# Shaping a minibinder against a GAF domain

The starting design is a 74-residue minibinder that lays one strand alongside a strand of its target, a GAF domain-containing protein from the Bacteroidota/Chlorobiota group. All structures and binding changes here come from computational modelling, not measurement.

Target sequence: MQKIDFQLNHAQLIKGKLHQTLGNEKNFISNASNFVSLVYHNFDAVSWAGFYFLSNEHLVLGPFQGKSACVRIPISQGVCGSAARNKKTIIVPDVHKFPGYIPCDPTANSEMVIPVIYKNKLIGVFDLDSPIYNRFTQQESELISELLEVLLFNSIVEPLIRYYESTA

Starting binder: RLRDLDVAEALDRAIDALDGGDVVPVEAADDVDLDDVDLDDDAAIQVGDDDVSLWLPIPTPGRLRRYVVRRARQ

Co-folded model of the target and the binder:
Amino acid sequence: MQKIDFQLNHAQLIKGKLHQTLGNEKNFISNASNFVSLVYHNFDAVSWAGFYFLSNEHLVLGPFQGKSACVRIPISQGVCGSAARNKKTIIVPDVHKFPGYIPCDPTANSEMVIPVIYKNKLIGVFDLDSPIYNRFTQQESELISELLEVLLFNSIVEPLIRYYESTA
Amino acid sequence: RLRDLDVAEALDRAIDALDGGDVVPVEAADDVDLDDVDLDDDAAIQVGDDDVSLWLPIPTPGRLRRYVVRRARQ
């Protein structure tokens, strides 16, 4: 009971913080940048959080918090590629035991990648890394997916999509 | 044949075979001898009730690593 109540209170707090942070702002890049900051600072032991947006056959780095990262990830590779290709959240308890892992951050030991889908179109992924093994849970993936829906609903997304769909 | 499988394609097949929800945990389980695993031509994969196993070659000859794609719990 206490563990469940604690998790519910944390989720409600974060949702409230997101709504306050977004306010009436419609610029997707601004909102996504604050979204990343919110996640990075409100989920313990997240060492990297950020977006990659789909451009041709690559996932290209967008707003993030953490150390410098791979700028381009082929959609055929990595946890990010797997999430994008399958349009499913991929949770990796140990990145060193994921087939085809791309080690952009040598300190990461677990990873979760959530596909970002807008009006039935894959537009990118949201990626989280942690130095802790087995850091990410299904409950957290569901919460962050709800937060992503709020981000997309409150933002004008189409100009970003057109920007990244420009010819390679 | 295992030696001809693209890792990304094989993983995608395992995830698709699970026919589960929107959240897929992926982890490694164990390394095994090729001779100890009964695989047919259709798959480096084996579908269970709550998971799908995927075997991929590792640099050690005759050895495979088993990966497990799980149905997320609700």

Residues numbered up to 74 are the binder's, and higher numbers are the target's. Binder Asp22, Val24 and Val26 form backbone hydrogen bonds along target Thr89 and Ile91. On the binder's helix, Asp12 makes a salt bridge with Arg85 and a hydrogen bond with Asn86. Val7, Leu11, Ala28, Leu56 and Tyr67 gather around the target loop of Lys97, Phe98 and Pro99.

## The paired strand and its neighbors

Round 1. Carrying Asp22→Pro + Val23→Thr, the binder is predicted to bind less well than the starting design. Pro22 keeps the backbone bond to target Thr89, and Thr23 retains valine's packing while adding a hydrogen bond to Ser141. Elsewhere, Tyr67 loses touch with Lys97. These contacts do not clearly explain the decline.

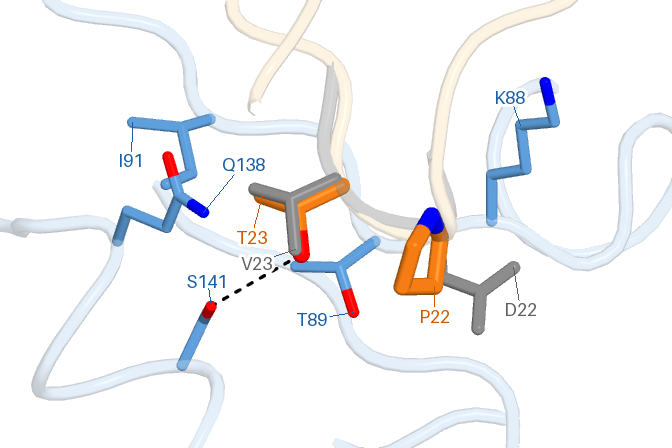
Asp22→Pro + Val23→Thr near target Thr89, Ile91 and Ser141, with old side chains gray, new ones orange and target residues blue. The close-ups each come from a single predicted structure, whose polar contacts are dashed; the text counts only contacts that most of the models share.

Round 2. It seems from the model that Ala8→Gly + Leu11→Ile + Glu27→Leu + Tyr67→Phe is unfavorable to binding. Gly8 gains a backbone bond to Arg85, residue 11 moves from Phe98 to Pro99, residue 27 moves from Pro93 to Lys97, and Phe67 leaves Lys97. The binder shifts, losing Asp22's bond to Thr89 and Val23's contacts with Thr89 and Ile91, which may outweigh the gains.

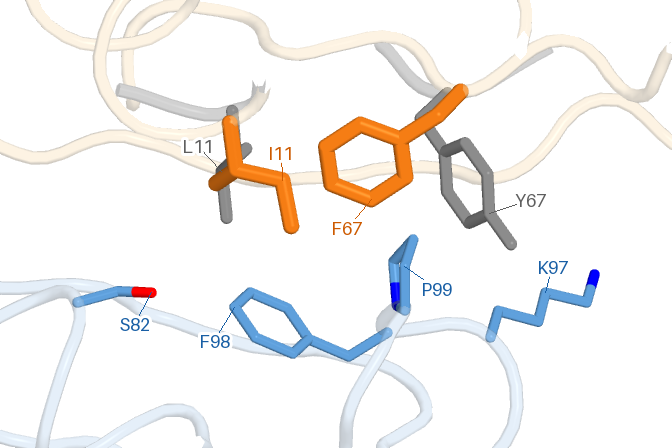
Leu11→Ile + Tyr67→Phe beside target Lys97, Phe98 and Pro99.

Round 3. If Gly21→Val + Val26→Glu + Ala72→Ser + Arg73→Lys is tested, it is expected to come out far behind the best design so far. The model finds no reliable placement. Val26 originally rests against target Phe98, so a carboxylate in that nonpolar setting is a plausible culprit.

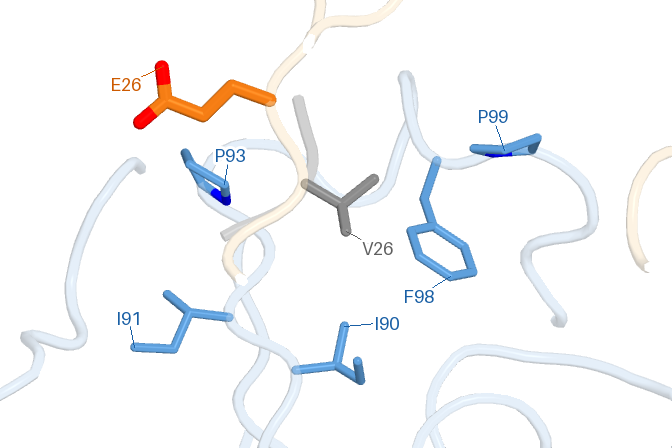
Val26→Glu laid onto the earlier pose, near target Ile91, Pro93 and Phe98.

Round 4. The Val7→Trp + Leu11→Phe + Asp12→Ala + Val24→Tyr mutant looks like a large step backward in predicted binding. Its position is uncertain. Alanine cannot keep the salt bridge to Arg85, and the aromatic rings may crowd places where smaller side chains meet Pro99, Phe98 and Lys88.

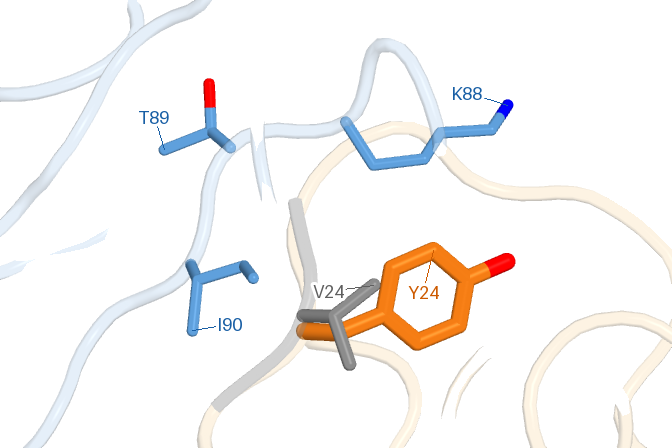
Val24→Tyr beside target Lys88, Thr89 and Ile90.

Round 5. Introducing Val23→Arg + Leu56→Lys sharply lowers predicted affinity. No convincing complex emerges. Val23 normally lies against Thr89, Ile91 and Gln138, and Leu56 against Pro99. Long, charged replacements probably pay for shedding water without finding an opposite charge.

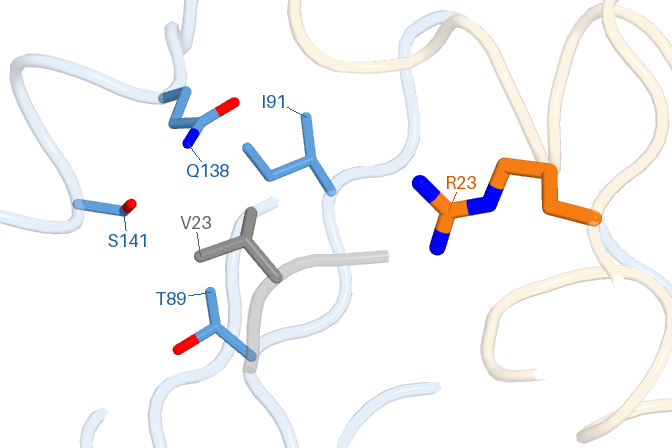
Val23→Arg laid onto the earlier pose, among target Thr89, Ile91, Gln138 and Ser141.

Round 6. With Asp22→Val + Val23→Thr + Val52→Ala + Trp55→Tyr introduced, computed affinity falls. Val22 only grazes the target, Thr23 packs against Ile91 alone, and positions 52 and 55 stay out of steady contact. Leu18 and Val24 find new partners, but residues 22, 24 and 26 each lose a backbone bond, suggesting that weakened strand pairing is the cost.

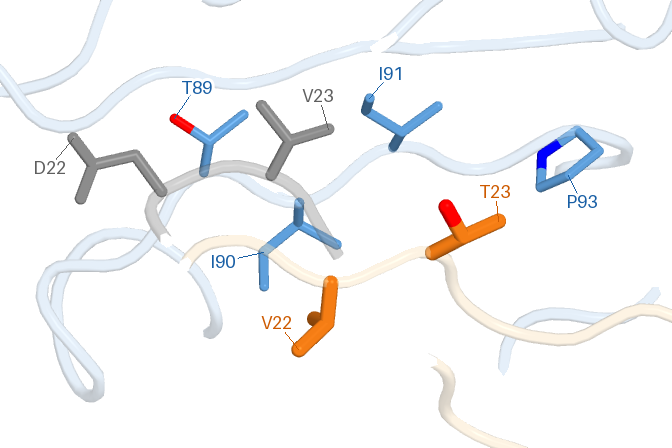
Asp22→Val + Val23→Thr near target Thr89, Ile90 and Ile91, with the old binder laid onto the new pose.

## The helix beside the strand

Round 7. Carrying Ala8→Tyr + Asp12→Asn, the binder is greatly impaired in predicted binding. It has no dependable pose. Ala8 only brushes target Ser76 and Arg85, but that need not mean a ring will fit. Asparagine keeps aspartate's shape while giving up the charge that pairs with Arg85.

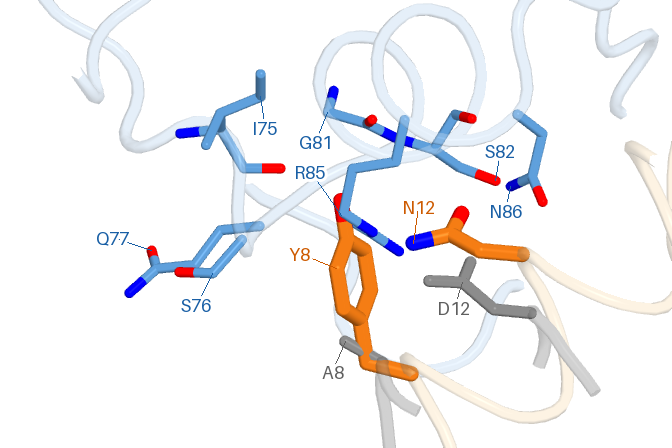
Ala8→Tyr + Asp12→Asn laid onto the earlier pose, near target Ser76, Arg85 and Asn86.

Round 8. Leu11→His + Val23→Thr seems strongly unfavorable to modelled binding. The model cannot settle on an arrangement. Polar histidine may be a poor substitute for leucine against target Phe98, although its effect cannot be separated from that of Thr23.

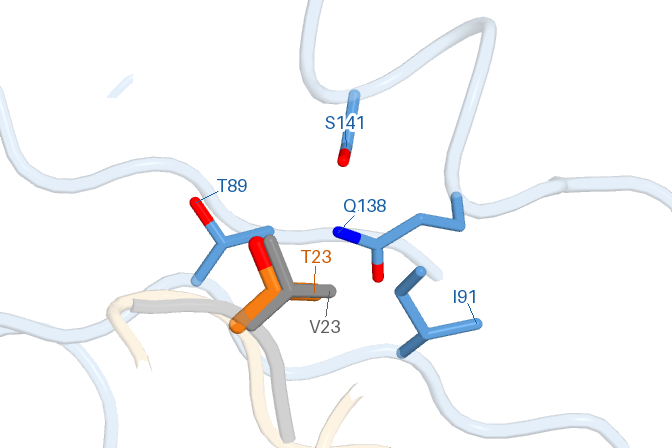
Val23→Thr with target Thr89, Ile91, Gln138 and Ser141.

Round 9. If Leu11→Ser + Val24→Trp is tested, the prediction puts it far behind the best design so far. Without a trustworthy pose, we reason from the old contacts: serine is probably too short to cover Phe98, and tryptophan may be too bulky beside Lys88.

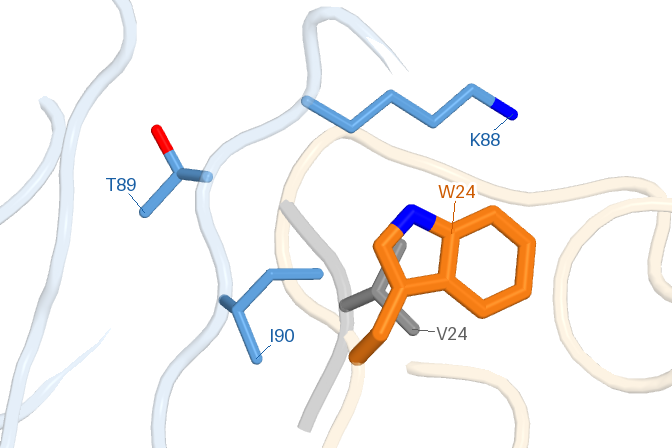
Val24→Trp beside target Lys88, Thr89 and Ile90.

Round 10. The Asp12→His + Glu27→Ala mutant looks, in the model, like a major setback. Its docking is unresolved. Histidine lacks the negative charge that suits target Arg85, and alanine removes most of the side chain lying against Pro93. Either loss could matter.

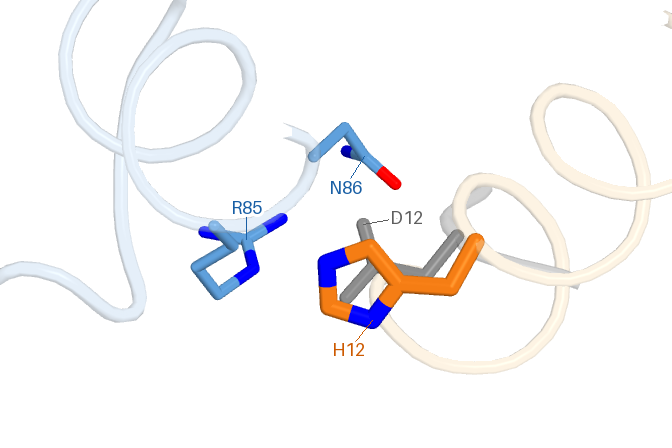
Asp12→His laid onto the earlier pose, facing target Arg85 and Asn86.

## Around the target loop from Pro93 to Pro99

Round 11. Introducing Val26→His + Ala28→Leu + Leu56→Val + Tyr67→Phe lowers predicted affinity. Positions 26, 28 and 56 all lose steady contact, and Phe67 keeps Lys97 and Pro99 but leaves Phe98. Asp22 trades its backbone bond for other contacts with Thr89 and Gln138, while Val23 comes off the target strand. Loop packing and strand pairing appear to depend on each other.

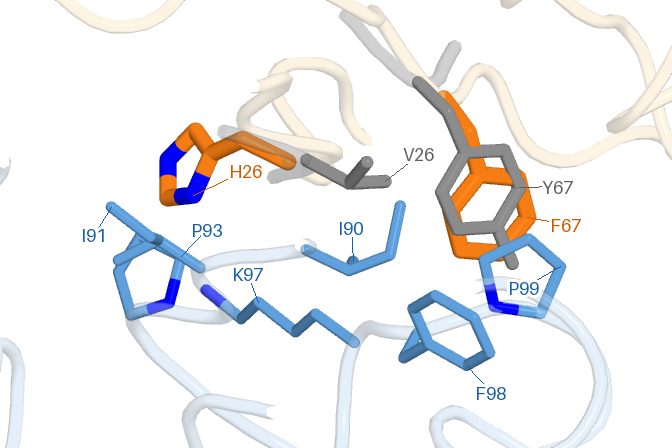
Val26→His + Tyr67→Phe near target Ile91, Lys97, Phe98 and Pro99.

Round 12. With Val23→His + Leu56→Val + Tyr67→Ser + Ala72→Thr introduced, computed affinity drops steeply. No binding mode stands out. Shortening residues 56 and 67 probably uncovers the target loop, while histidine may fit poorly in valine's place beside Ile91.

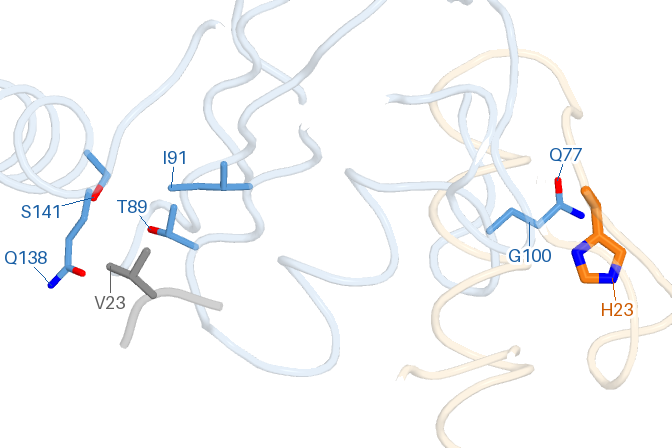
Val23→His laid onto the earlier pose, near target Thr89, Ile91 and Gln138.

Round 13. Carrying Val23→Tyr + Ala28→Glu + Tyr67→Ile + Ala72→Thr, the binder is predicted to bind far less well. Its placement is again doubtful. Glu28 could in principle pair with target Lys97, but crowding at position 23 or losing the ring at 67 may overwhelm any benefit.

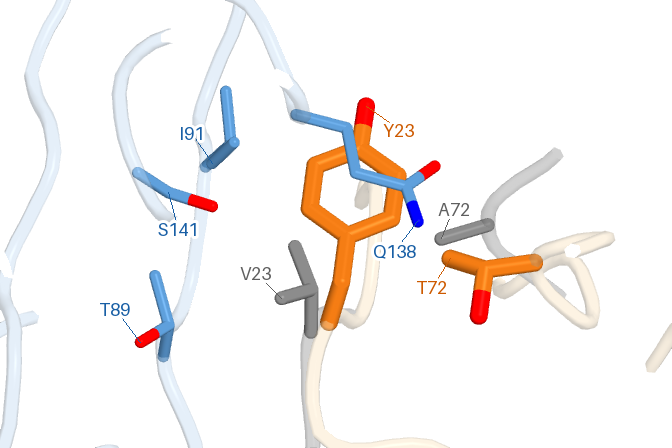
Val23→Tyr + Ala72→Thr with target Thr89, Ile91, Gln138 and Ser141.

Round 14. It seems that Leu11→Phe + Val37→Ala is highly unfavorable to predicted binding. The model offers no firm pose. Val37 has no lasting target contact, so suspicion falls on position 11, where the fit against Phe98 may need leucine's shape as well as its hydrophobicity. An effect of Ala37 on the fold remains possible.

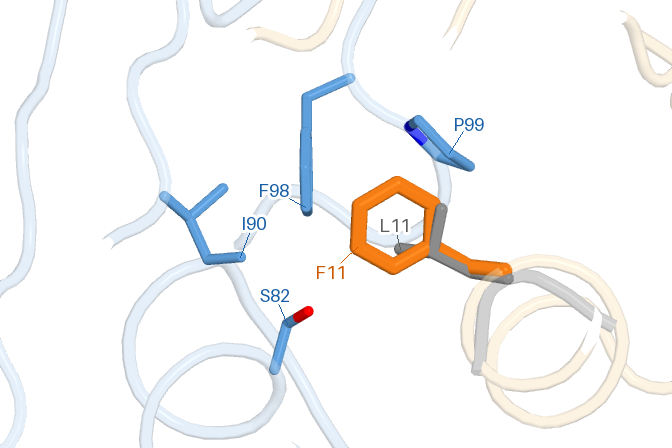
Leu11→Phe near target Ser82, Ile90, Phe98 and Pro99.

## Side chains along the paired strand

Round 15. If Ala8→Gln + Asp12→Asn + Val24→Tyr + Ala28→Asp is tested, it is expected to trail the best design so far by a wide margin. No credible pose is found. Losing the charge opposite Arg85 and adding bulk beside Lys88 are both plausible causes. The starting design remains the best so far.

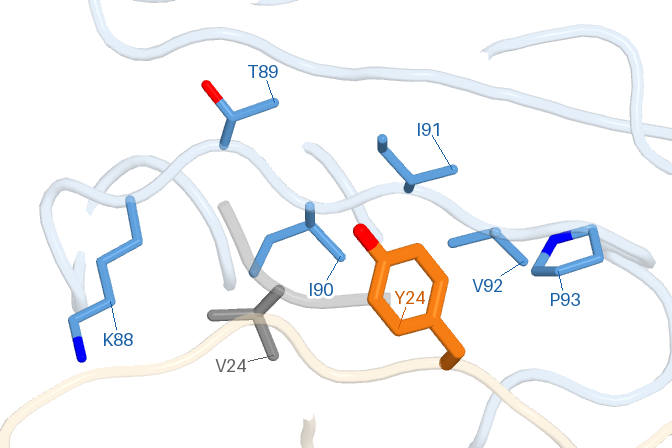
Val24→Tyr laid onto the earlier pose, along target Lys88 to Pro93.

Round 16. The Pro25→Val + Trp55→Tyr mutant looks like a large improvement in predicted binding, and both mutations are carried forward. Pro25 hardly reaches target Ile91, whereas Val25 packs against both Ile91 and Pro93. Valine also suits a strand and restores the backbone NH that proline lacks. The gain comes despite Arg73 losing its bond to Gln138. Tyr55 makes no steady target contact, so Val25 is the likelier cause, though it is not tested alone.

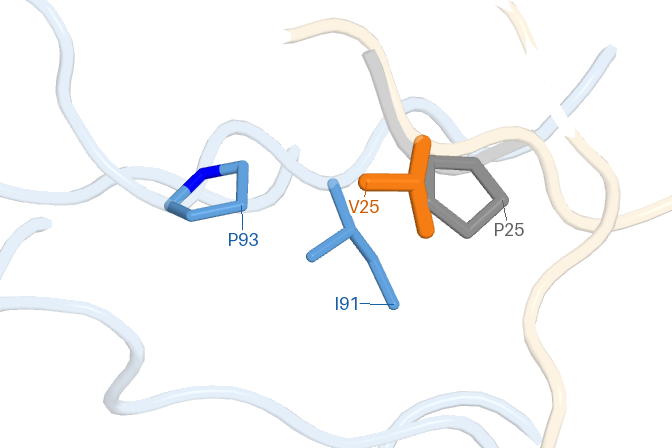
Pro25→Val beside target Ile91 and Pro93.

Round 17. Introducing Val7→Pro + Val23→Thr + Ser53→Asn + Ile58→Leu into this new best design raises predicted affinity, and all four are kept. Thr23 preserves valine's packing and adds hydrogen bonds to target Gln138 and Ser141. Pro7 largely withdraws from Pro99, and positions 53 and 58 stay off the interface. Arg65 now meets Lys97, while Tyr67 exchanges its Phe98 contact for a hydrogen bond to the Lys97 backbone. Thr23 also appears in three poorer variants, so any benefit probably depends on the accompanying residues.

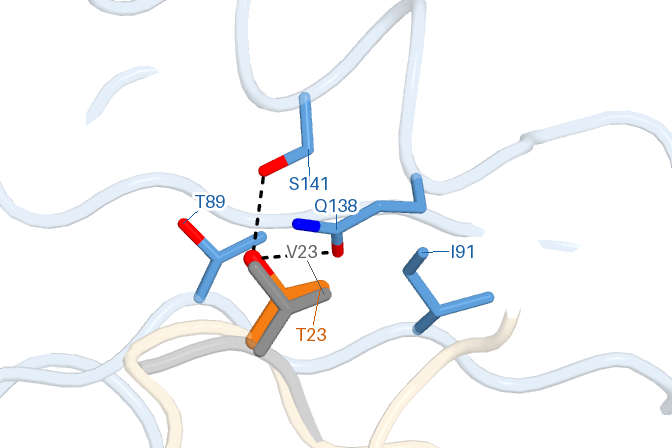
Val23→Thr among target Thr89, Ile91, Gln138 and Ser141.

## The whole interface

The best design overall carries Val7→Pro + Val23→Thr + Pro25→Val + Ser53→Asn + Trp55→Tyr + Ile58→Leu. It is predicted to bind far better than the start, and its interface is modelled with confidence.

Final binder: RLRDLDPAEALDRAIDALDGGDTVVVEAADDVDLDDVDLDDDAAIQVGDDDVNLYLPLPTPGRLRRYVVRRARQ

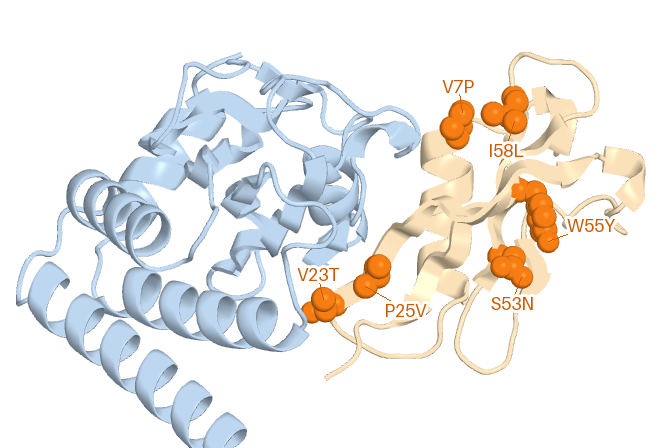
The final complex, with the target pale blue, the binder pale orange and side chains that differ from the start as orange spheres.

The predictions favor a binder whose backbone at positions 22, 24 and 26 pairs with target Thr89 and Ile91. Compact, β-branched side chains suit this strand: valines at 24, 25 and 26, and at 23 either valine or, in a suitable setting, a threonine that reaches Gln138 and Ser141. Around the strand, they favor leucine at 11 against Phe98, aspartate at 12 opposite Arg85 and Asn86, and leucine at 56 and tyrosine at 67 against Pro99.

Because every round combines mutations, the warnings are inferences. The predictions disfavor bulky residues at 23 and 24, charged or polar ones at 11, 26 and 56, reshaping Leu11, removing the negative charge at 12, and trimming the side chains that cover the target loop. New contacts do not appear to make up for broken strand pairing.